# Reading a modelled antibody interface on a bacterial AIG2-like domain

Our target was a gamma-glutamylcyclotransferase AIG2-like domain-containing protein from bacteria, and the binder was an antibody Fv, a paired VH and VL. The prefixes H: and L: mark the binder's heavy and light chains; residues without a prefix belong to the target. Antibody residues were counted straight along each chain, not by an antibody numbering scheme.

Target sequence: MSQKYYFAYGSNMDGEQMRNRCPGAEQVSVGMIEGWRFRINTRGVATIVPDNGGTVYGIIWRISKDEEQVLDCYEGVKMGLYTKRTMEVRLIGVPSLEAFLYLATDTQPGTPRPGYMEAIVAAAISNDFPSSYVQELRTWCTTDV

Starting binder: VH: QVQLVQSGAEVKKPGSSVKVSCKASGGRVRLSTYSWVRQAPGQGLEWMGWIFLGLRTENYAQKFQGRVIITADESSNTAYMELNSLKSEDTAVYYCAKATFEENENGGKTDLIETFIWGQGTMVTVSS VL: DIVLTQTPLSLPVSLGDQASISCRSSQSLDDSDGDNVLHWYLQKPGQSPKLLIYKTSNLLSGVPDRFSGSGSGTDFTLKISRVEAEDLGVYFCSQFVDFTLWTFGAGTKLELK

This is the structural model for those sequences.
């Protein structure tokens, strides 16, 4: 039985949502990837794009191979909505580790779905992400009241 | 802005043990390294070890190997350090320190640094 | 194991003086292994240590620019161009590699003469 590391930078940072999708998932660490930046695409969901000045924070999950297949379905990998990539993720105070993550094929900026960014911001705050990063995420919140 | 609150001062006899707690006001204890550092009166800082519960790993300084046990409890969001077979030389303030990420502006560039949030310290006095 | 040796252990000053504190490492921190270089902390009485300078010369945000750090290899220096009362306390140099080995110097007490 093999376990995989999964880097979640979007809605799967929410522990309740992630455990509903992957009941055996276990949070491992806060992690970050330099040279990338958080973006909401035209479908209103999260991705990351290359950006030399950017940093993306997220949660590393330990999941089973079966759970990875479940996530692939949720992310529409076969339909080309997201692709998978393995990256080295920096952890605080210990060596980096390799984790896979999902990249949207649609990288054009858009407006987040209602409630979407609020959940991501709440997860970022509850996991003690840097305040400057939380503020960056807040710039994506829709305020079209 | 997580705060670490440690348990109160203790007076112990030689040969006994002490267990110091370190409760985090936010974040999740499993997601970060929690280190323990001590300081004897008028002396320097001495690293004892760390735990990273999410990675299921811990590491101890060679000087303390076999005498120190570092643990963490998710339900209470608390890290612990237990030091056994106490000697008068173990009289010190014991600190916990939580690793964290921080961005630091330096000359127009943003650096990503590893830094620490420190507890207030716990005085442990070992006397006959 | 890496040993950090600080000199002096006590540094009496008058306010407005320049102060200089040395830290020597038992092993070189040059080359490809130098990502975790020397850091400097200040500890005031009754308080936990506070980071001032990371990676030899980089001031933490909010640290006054009268502080500076320099060095390479085995020799590192912290300087204060004009000592103020708030600068008094014990200065520690520190070094770690992936938190698996966290080393501190013995400290330098900056105090009024």
């Amino acid at each position: 039985m093999s376990q995989k590391y999964y880097f979640a930078y979007g809605s799967n940072m929410d522990g309740e949502q992630m455990r509903n999708r992957c009941p055996g998932a276990e949070q491992v660490s806060v992690g970050m990837i330099e040279g990338w930046r958080f973006r909401i695409n035209t479908r209103g969901v999260a991705t990351i794009v290359p950006d030399n000045g950017g940093t993306v924070y997220g949660i590393i999950w330990r999941i089973s191979k079966d759970e990875e297949q479940v996530l692939d379905c949720y992310e529409g990998v076969k339909m080309g909505l997201y692709t998978k990539r393995t990256m080295e993720v920096r952890l605080i105070g210990v060596p980096s580790l390799e984790a896979f993550l999902y990249l949207a094929t649609d990288t054009q900026p858009g407006t987040p779905r209602p409630g979407y960014m609020e959940a991501i911001v709440a997860a970022a705050i509850s996991n003690d992400f840097p305040s400057s990063y939380v503020q960056e995420l807040r710039t994506w919140c829709t305020t079209d009241v | 802005q997580v705060q670490l609150v440690q348990s109160g001062a203790e007076v112990k006899k030689p040969g006994s043990s002490v267990k110091v707690s370190c409760k985090a006001s936010g974040g999740r204890v499993r997601l970060s390294t929690y280190s323990w550092v001590r300081q004897a009166p008028g002396q320097g800082l001495e690293w004892m070890g760390w735990i990273f519960l999410g990675l299921r790993t811990e590491n101890y300084a060679q000087k303390f190997q076999g005498r120190v046990i570092i643990t963490a409890d998710e339900s209470s969001n608390t890290a612990y350090m237990e030091l056994n077979s106490l000697k008068s030389e173990d009289t010190a303030v014991y600190y916990c320190a939580k690793a964290t990420f921080e961005e630091n502006e330096n000359g127009g560039k943003t650096d990503l640094i590893e830094t620490f949030i420190w507890g207030q310290g716990t005085m442990v006095t070992v006397s006959s | 194991d890496i040993v950090l040796t600080q000199t002096p252990l006590s540094l009496p000053v008058s306010l407005g003086d320049q102060a200089s504190i040395s830290c020597r490492s038992s092993q070189s921190l040059d080359d490809s292994d130098g990502d975790n270089v020397l850091h400097w902390y200040l500890q005031k009485p009754g308080q936990s240590p506070k980071l001032l300078i990371y990676k030899t010369s980089n001031l933490l945000s909010g640290v006054p620019d009268r502080f500076s750090g320099s060095g390479s290899g085995t020799d590192f220096t912290l300087k204060i161009s004009r000592v103020e009362a708030e600068d008094l306390g014990v200065y520690f140099c520190s070094q770690f590699v992936d938190f698996t080995l966290w080393t501190f110097g013995a400290g330098t007490k900056l105090e009024l003469k």

The site was mixed in character. A greasy patch ran through V28, M32, Y57, L91, I92 and V94, with charged residues around it: E26, E34, R62, R90 and D128. In the starting model, CDR-H2 and CDR-H3 covered much of the greasy patch, CDR-H1 followed the strand around Q27 to V30, and CDR-L3 reached G93.

Structures and outcomes here were all computed, never measured: each verdict on binding is a prediction drawn from a modelled interface. Each variant was compared with the working design, the best one so far.

## CDR-H2 and the far end of CDR-H3

The first variant carried H:G54W, in CDR-H2. Flag on H:G54W: possible affinity loss, and a large one by prediction. In the working design, the backbone of H:G54 hydrogen-bonded to R62. With tryptophan there, the model no longer settled on a trustworthy placement, so its contacts could not be read. A likely reason is size: the smallest residue had given way to the largest.

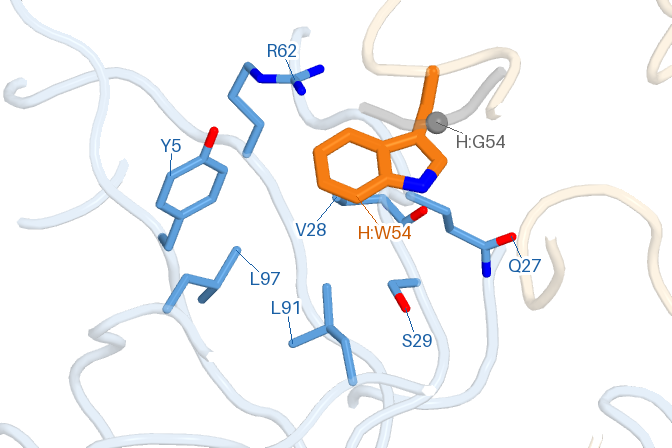
Close-up of H:G54W laid onto the earlier design's pose, with the old side chain gray, the new one orange, and target residues including Q27, V28, R62 and L91 blue. Each close-up shows one of several predicted models, with close polar atoms joined by dashes; some don't hold up in repeat predictions, and the text doesn't count them.

Next came H:I117T, late in CDR-H3. Engagement of the target by the H:I117T variant persisted essentially unchanged, according to the prediction, and the working design stayed as it was. H:I117 had only grazed D128, and threonine made no lasting contact at all. The position probably had little to lose.

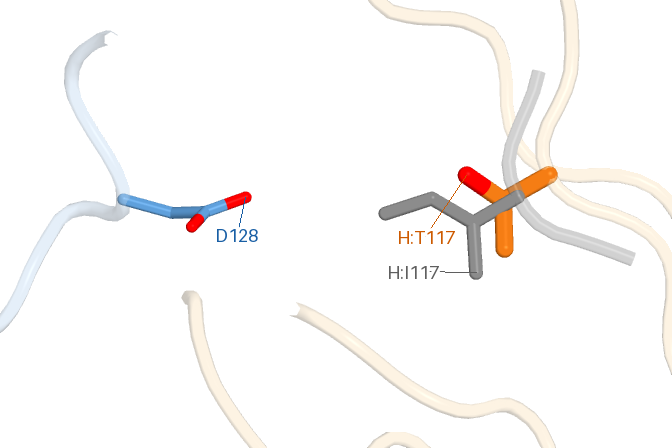
Close-up of H:I117T beside the target's D128.

## CDR-H1 along the strand and loop

The replacement H:T33S sat in CDR-H1. It was predicted to be beneficial for binding the target relative to the working design, and it was carried forward. The contacts do not explain why. H:T33 had lightly brushed I92, G93 and V94, while the smaller serine held no lasting contact with the target.

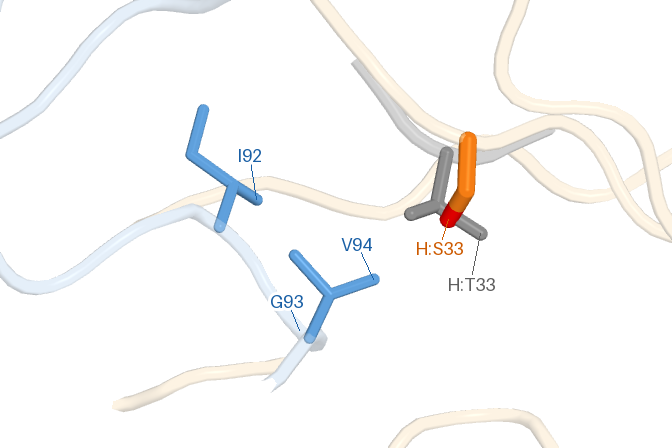
Close-up of H:T33S near the target's I92, G93 and V94.

The following variant paired H:S32Y in CDR-H1 with H:L112I in CDR-H3. Introduce the two together and what you get is a predicted improvement in binding; both were kept. H:S32 had only skimmed I92. H:Y32 lay against V30, I92 and D128, and its side chain hydrogen-bonded to the backbone of N127 and D128. H:I112 kept its contact with M32, gave up Y57, and gained a backbone hydrogen bond to R90. Tyrosine's ring and hydroxyl plausibly suited a spot both greasy and polar, but the two replacements were never separated, so neither can claim the gain.

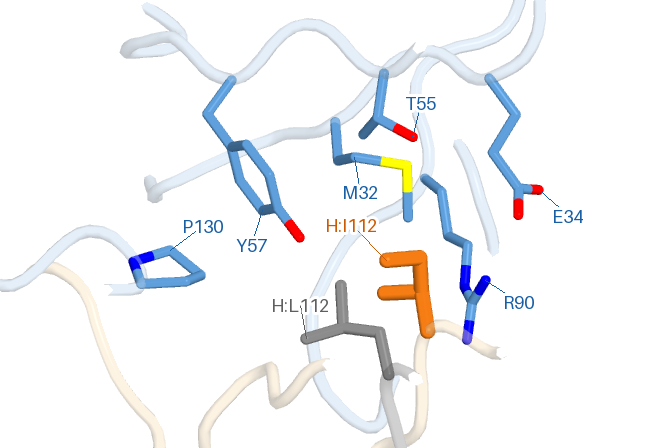
Close-up of H:L112I, with the target's M32, Y57, R90 and P130 among the residues drawn.

H:G27K and H:R30L then went in together, both in CDR-H1. Introducing them into the binder was predicted to decrease its affinity for the target, so neither was kept. H:R30 had used its side chain to hydrogen-bond to the backbone of Q27; H:L30 had no lasting contact. H:K27 merely grazed S126. Elsewhere, H:K98 lost its salt bridge with D128, although H:E103 gained a hydrogen bond to the backbone of S131. Leucine cannot replace arginine's polar contact, which may be part of the story, but the pair leaves the blame shared.

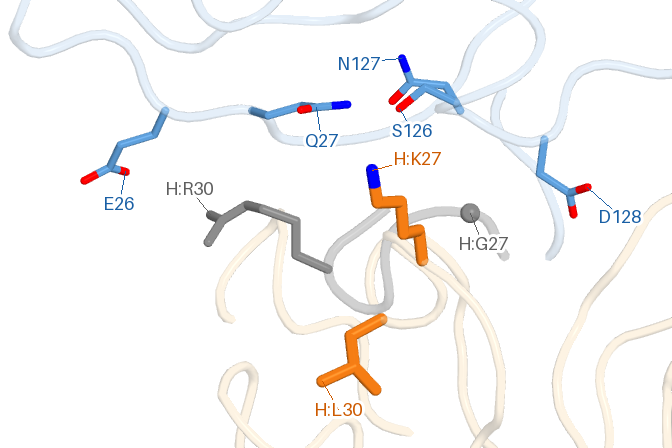
Close-up of H:G27K and H:R30L, with the target's E26, Q27, S126, N127 and D128.

## The light-chain edge and CDR-H2

On the light chain, the variant was L:F99V in CDR-L3. Flag on L:F99V: possible no-op for affinity, as far as the model could tell, and the phenylalanine stayed. L:F99 had rested against G93, V94 and P95; the smaller valine reached only V94. That lost contact area apparently mattered little to the prediction.

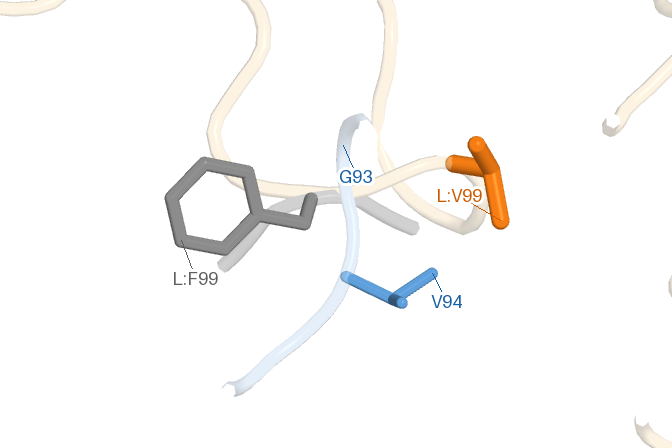
Close-up of L:F99V near the target's G93 and V94, with the old binder laid onto the new pose.

Back in CDR-H2, the replacement was H:L53R. Engagement of the target by this variant was predicted to hold steady, and the working design did not change. Neither leucine nor arginine had a lasting contact with the target. The one new feature was a hydrogen bond between the backbones of H:G27 and S126, some way from the edit. Position 53 was probably a bystander.

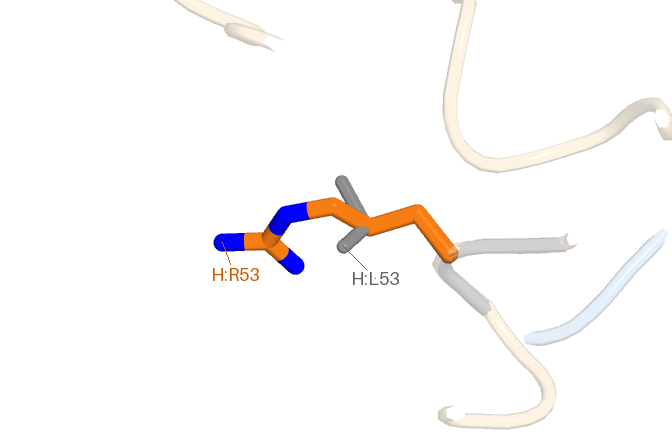
Close-up of H:L53R, where no target residue is close enough to be drawn.

Two positions along was H:L55G. It was likely, relative to the working design, to be detrimental to binding the target, so leucine remained. H:L55 had been wedged against V28, L91 and V94, all greasy. Glycine has no side chain to fill that space, and only light touches on V28 and R62 were left. The salt bridge from H:K98 to D128 also disappeared, while H:R28 gained a hydrogen bond to N127. The lost greasy contact is the simplest inference.

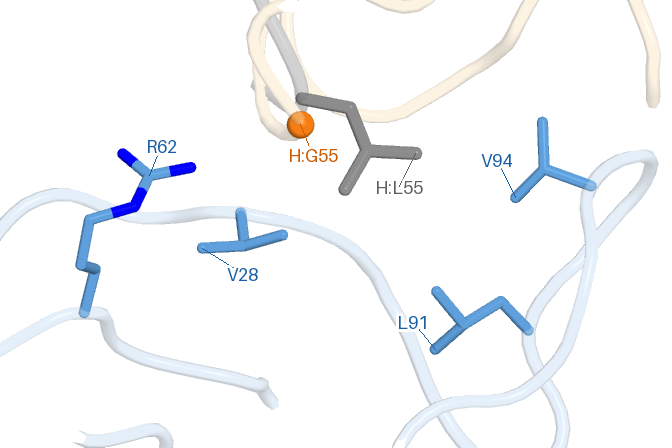
Close-up of H:L55G, with the target's V28, R62, L91 and V94.

## CDR-H3, CDR-L1 and a return to CDR-H2

Another pair joined H:F101L in CDR-H3 to L:D33K in CDR-L1. Introduce both and what you get is an improvement in binding, by prediction; both were carried forward. H:F101 had touched V30, M32, Y57, R90, L91 and I92. H:L101 held a smaller set: M32, I92 and P130. L:D33 had no lasting contact, whereas L:K33 formed a salt bridge with E34. H:Y32 now hydrogen-bonded to D128. Opposite charges make the lysine contact easy to understand, but the gain belongs to the pair.

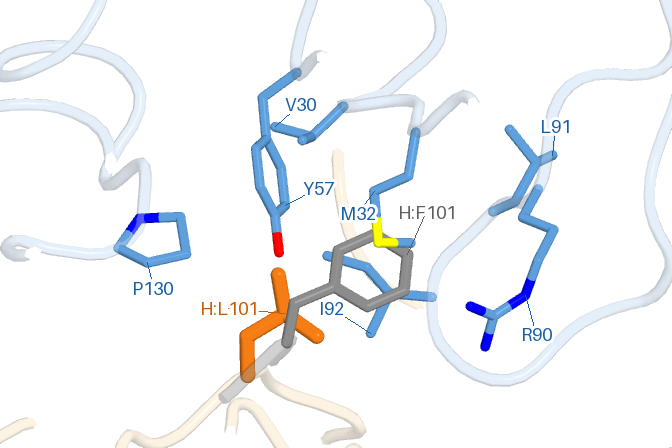
Close-up of H:F101L, with the target's M32, Y57, I92 and P130 among the residues drawn.

H:L55W in CDR-H2 came with H:T100Y in CDR-H3. Introducing them was predicted to decrease the binder's affinity for the target by a large margin, and both were dropped. H:W55 covered L91, V94, P95 and L97 but gave up Y5 and V28. H:Y100, like the threonine before it, only brushed I92. Hydrogen bonds from H:Y32 to D128 and from H:E114 to the backbone of G93 were lost. The added bulk may have disturbed its neighbours, though the pair does not show which residue was responsible.

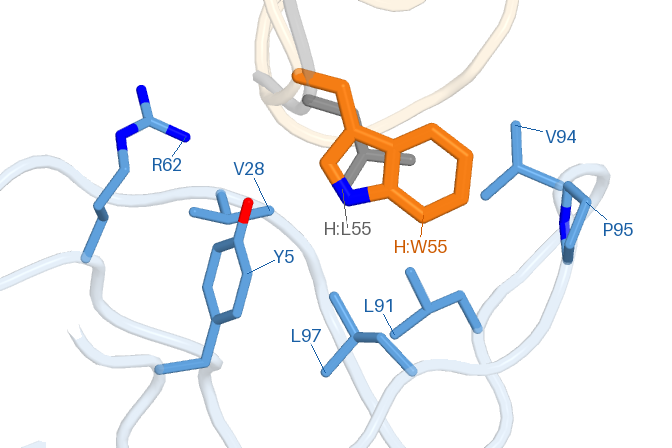
Close-up of H:L55W, with the target's Y5, V28, L91, V94 and L97 among the residues drawn.

## CDR-H1 and the tip of CDR-H3

A single replacement followed in CDR-H1: H:Y32L. Flag on H:Y32L: possible affinity loss in the prediction, so tyrosine stayed. H:Y32 had hydrogen-bonded to D128; H:L32 rested against I92 instead. Leucine has no polar group with which to replace that bond, a reasonable explanation for the drop. Contacts from H:L55 to L91 and from H:R56 to R62 went too.

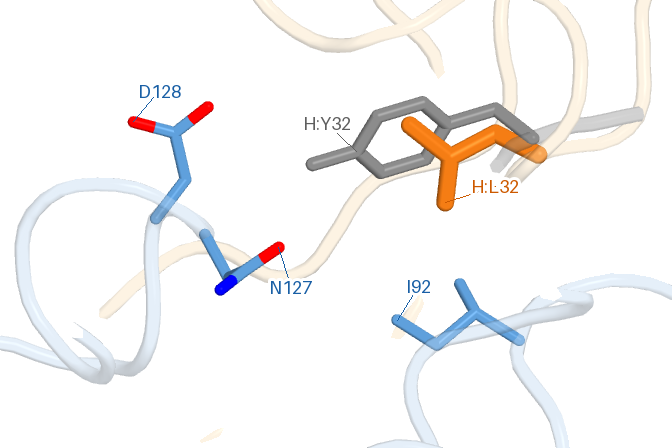
Close-up of H:Y32L, with the target's I92, N127 and D128.

Then came H:Y32V together with H:L101F. Engagement of the target by this variant waned in the prediction, and the working design stood. H:V32 also swapped the D128 hydrogen bond for contact with I92. H:F101 regained Y57 and kept M32 and I92, but lost P130. The salt bridge from L:K33 to E34 was missing as well. Losing tyrosine's polar contact fits the decline, though the phenylalanine may have contributed.

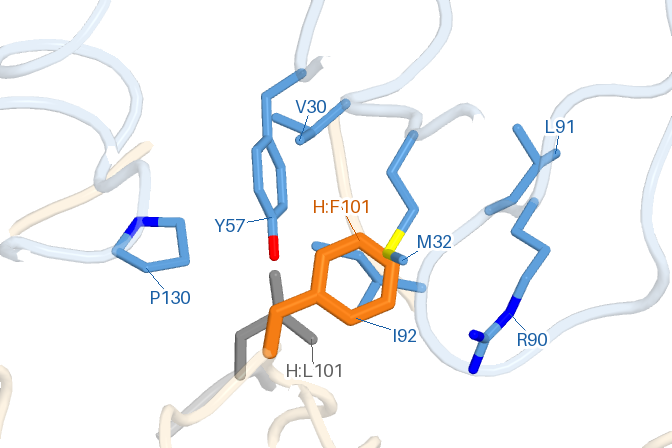
Close-up of H:L101F, with the target's M32, Y57, I92 and P130 among the residues drawn.

Near the tip of CDR-H3, H:A99Y was combined with H:T100F. Together they were likely, relative to the working design, to be strongly detrimental to binding the target, and they were not kept. H:A99 had sat against I92. H:Y99 reached both I92 and G93, yet H:F100 found no lasting contact and the whole binder shifted in the model. The hydrogen bond from H:Y32 to D128 was lost. Two large aromatic rings were probably too much bulk here, though their separate effects are unknown.

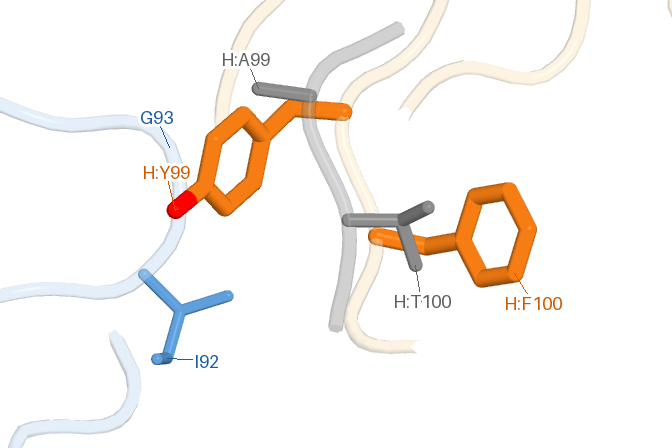
Close-up of H:A99Y and H:T100F, with the target's I92 and G93.

## CDR-H2 once more, beside CDR-H1

In CDR-H2, H:G54A was paired with H:L55K. Introduce them and what you get is a decline in binding, predicted to be large; neither was adopted. H:A54 kept the backbone hydrogen bond to R62 and added contact with V28. H:K55 still met V28 and gained L97, but lost Y5 and L91. A charged lysine is a poor match for a greasy pocket, a plausible reason that does not clear the alanine.

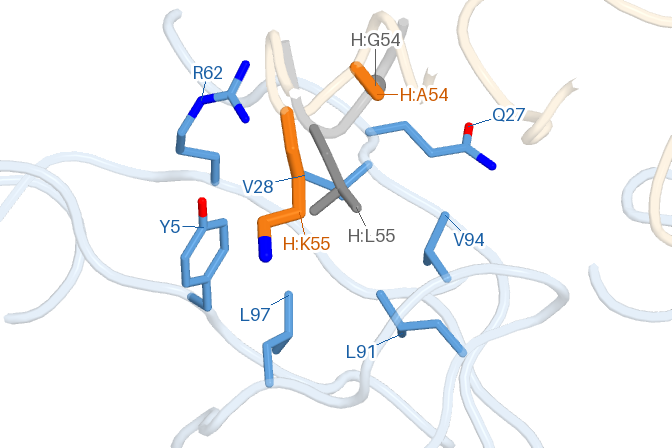
Close-up of H:L55K and H:G54A, with the target's V28, R62, L91 and L97 among the residues drawn.

The last variant combined H:S33P in CDR-H1 with H:W50E in CDR-H2. Introducing them left the binder's predicted affinity for the target about unchanged, so the working design was retained. H:P33 still brushed I92 and V94. H:W50 had lain against V94 and P95, while H:E50 had no lasting contact. H:Y32 exchanged its D128 bond for one to the backbone of N127, and H:R30 regained contact with Q27. Those new contacts may have offset the losses, but opposing effects within the pair cannot be ruled out.

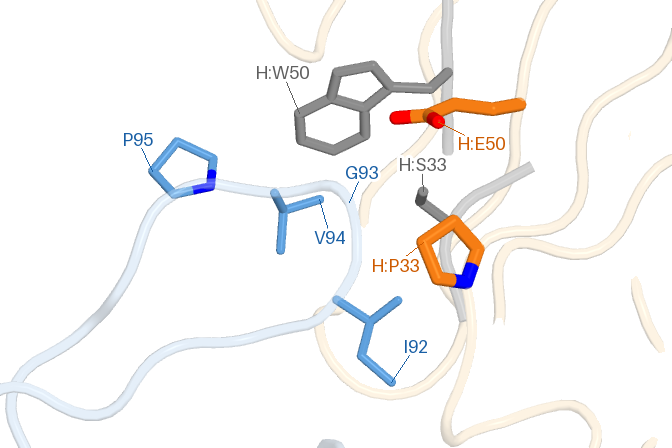
Close-up of H:S33P and H:W50E, with the target's I92, G93, V94 and P95.

The overall best was therefore the design with H:S32Y, H:T33S, H:F101L, H:L112I and L:D33K. It was predicted to bind far better than the starting binder, with a confidently modelled interface.

Final binder: VH: QVQLVQSGAEVKKPGSSVKVSCKASGGRVRLYSYSWVRQAPGQGLEWMGWIFLGLRTENYAQKFQGRVIITADESSNTAYMELNSLKSEDTAVYYCAKATLEENENGGKTDIIETFIWGQGTMVTVSS VL: DIVLTQTPLSLPVSLGDQASISCRSSQSLDDSKGDNVLHWYLQKPGQSPKLLIYKTSNLLSGVPDRFSGSGSGTDFTLKISRVEAEDLGVYFCSQFVDFTLWTFGAGTKLELK

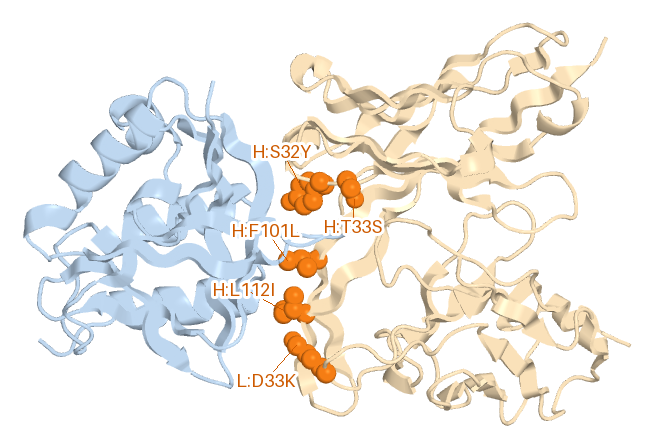
The whole final complex, with the target pale blue, the binder pale orange, and the side chains that differ from the start shown as orange spheres.

## What this target wants from a binder

The predictions favored a greasy, medium-sized side chain at H:55, against Y5, V28 and L91. Leucine served; glycine alone was worse, and tryptophan and lysine fared much worse, each with a partner edit. Beside it, H:54 was best left as glycine: tryptophan was heavily penalized, and alanine was tested only alongside H:K55.

At H:32, they favored tyrosine, which could pair with D128. Leucine alone was worse, and valine was worse in a pair. H:R30 looked worth keeping for its bond to the Q27 backbone, though its loss was tested only together with H:G27K.

Leucine at H:101 and lysine at L:33, opposite E34, arrived together in a predicted gain, so their shares remain open. Serine at H:33 was favored over threonine without a clear reason. Bulky aromatics at H:99 and H:100 were best avoided as a pair.

H:53, H:117 and L:99 tolerated the changes tried, making them places to adjust other properties with little predicted cost. H:50 may be similar, but glutamate was tried there only alongside H:S33P. Overall, the predictions favored greasy side chains of modest size over the central patch, with polar or charged partners placed where the target offers D128, E34 and the Q27 backbone.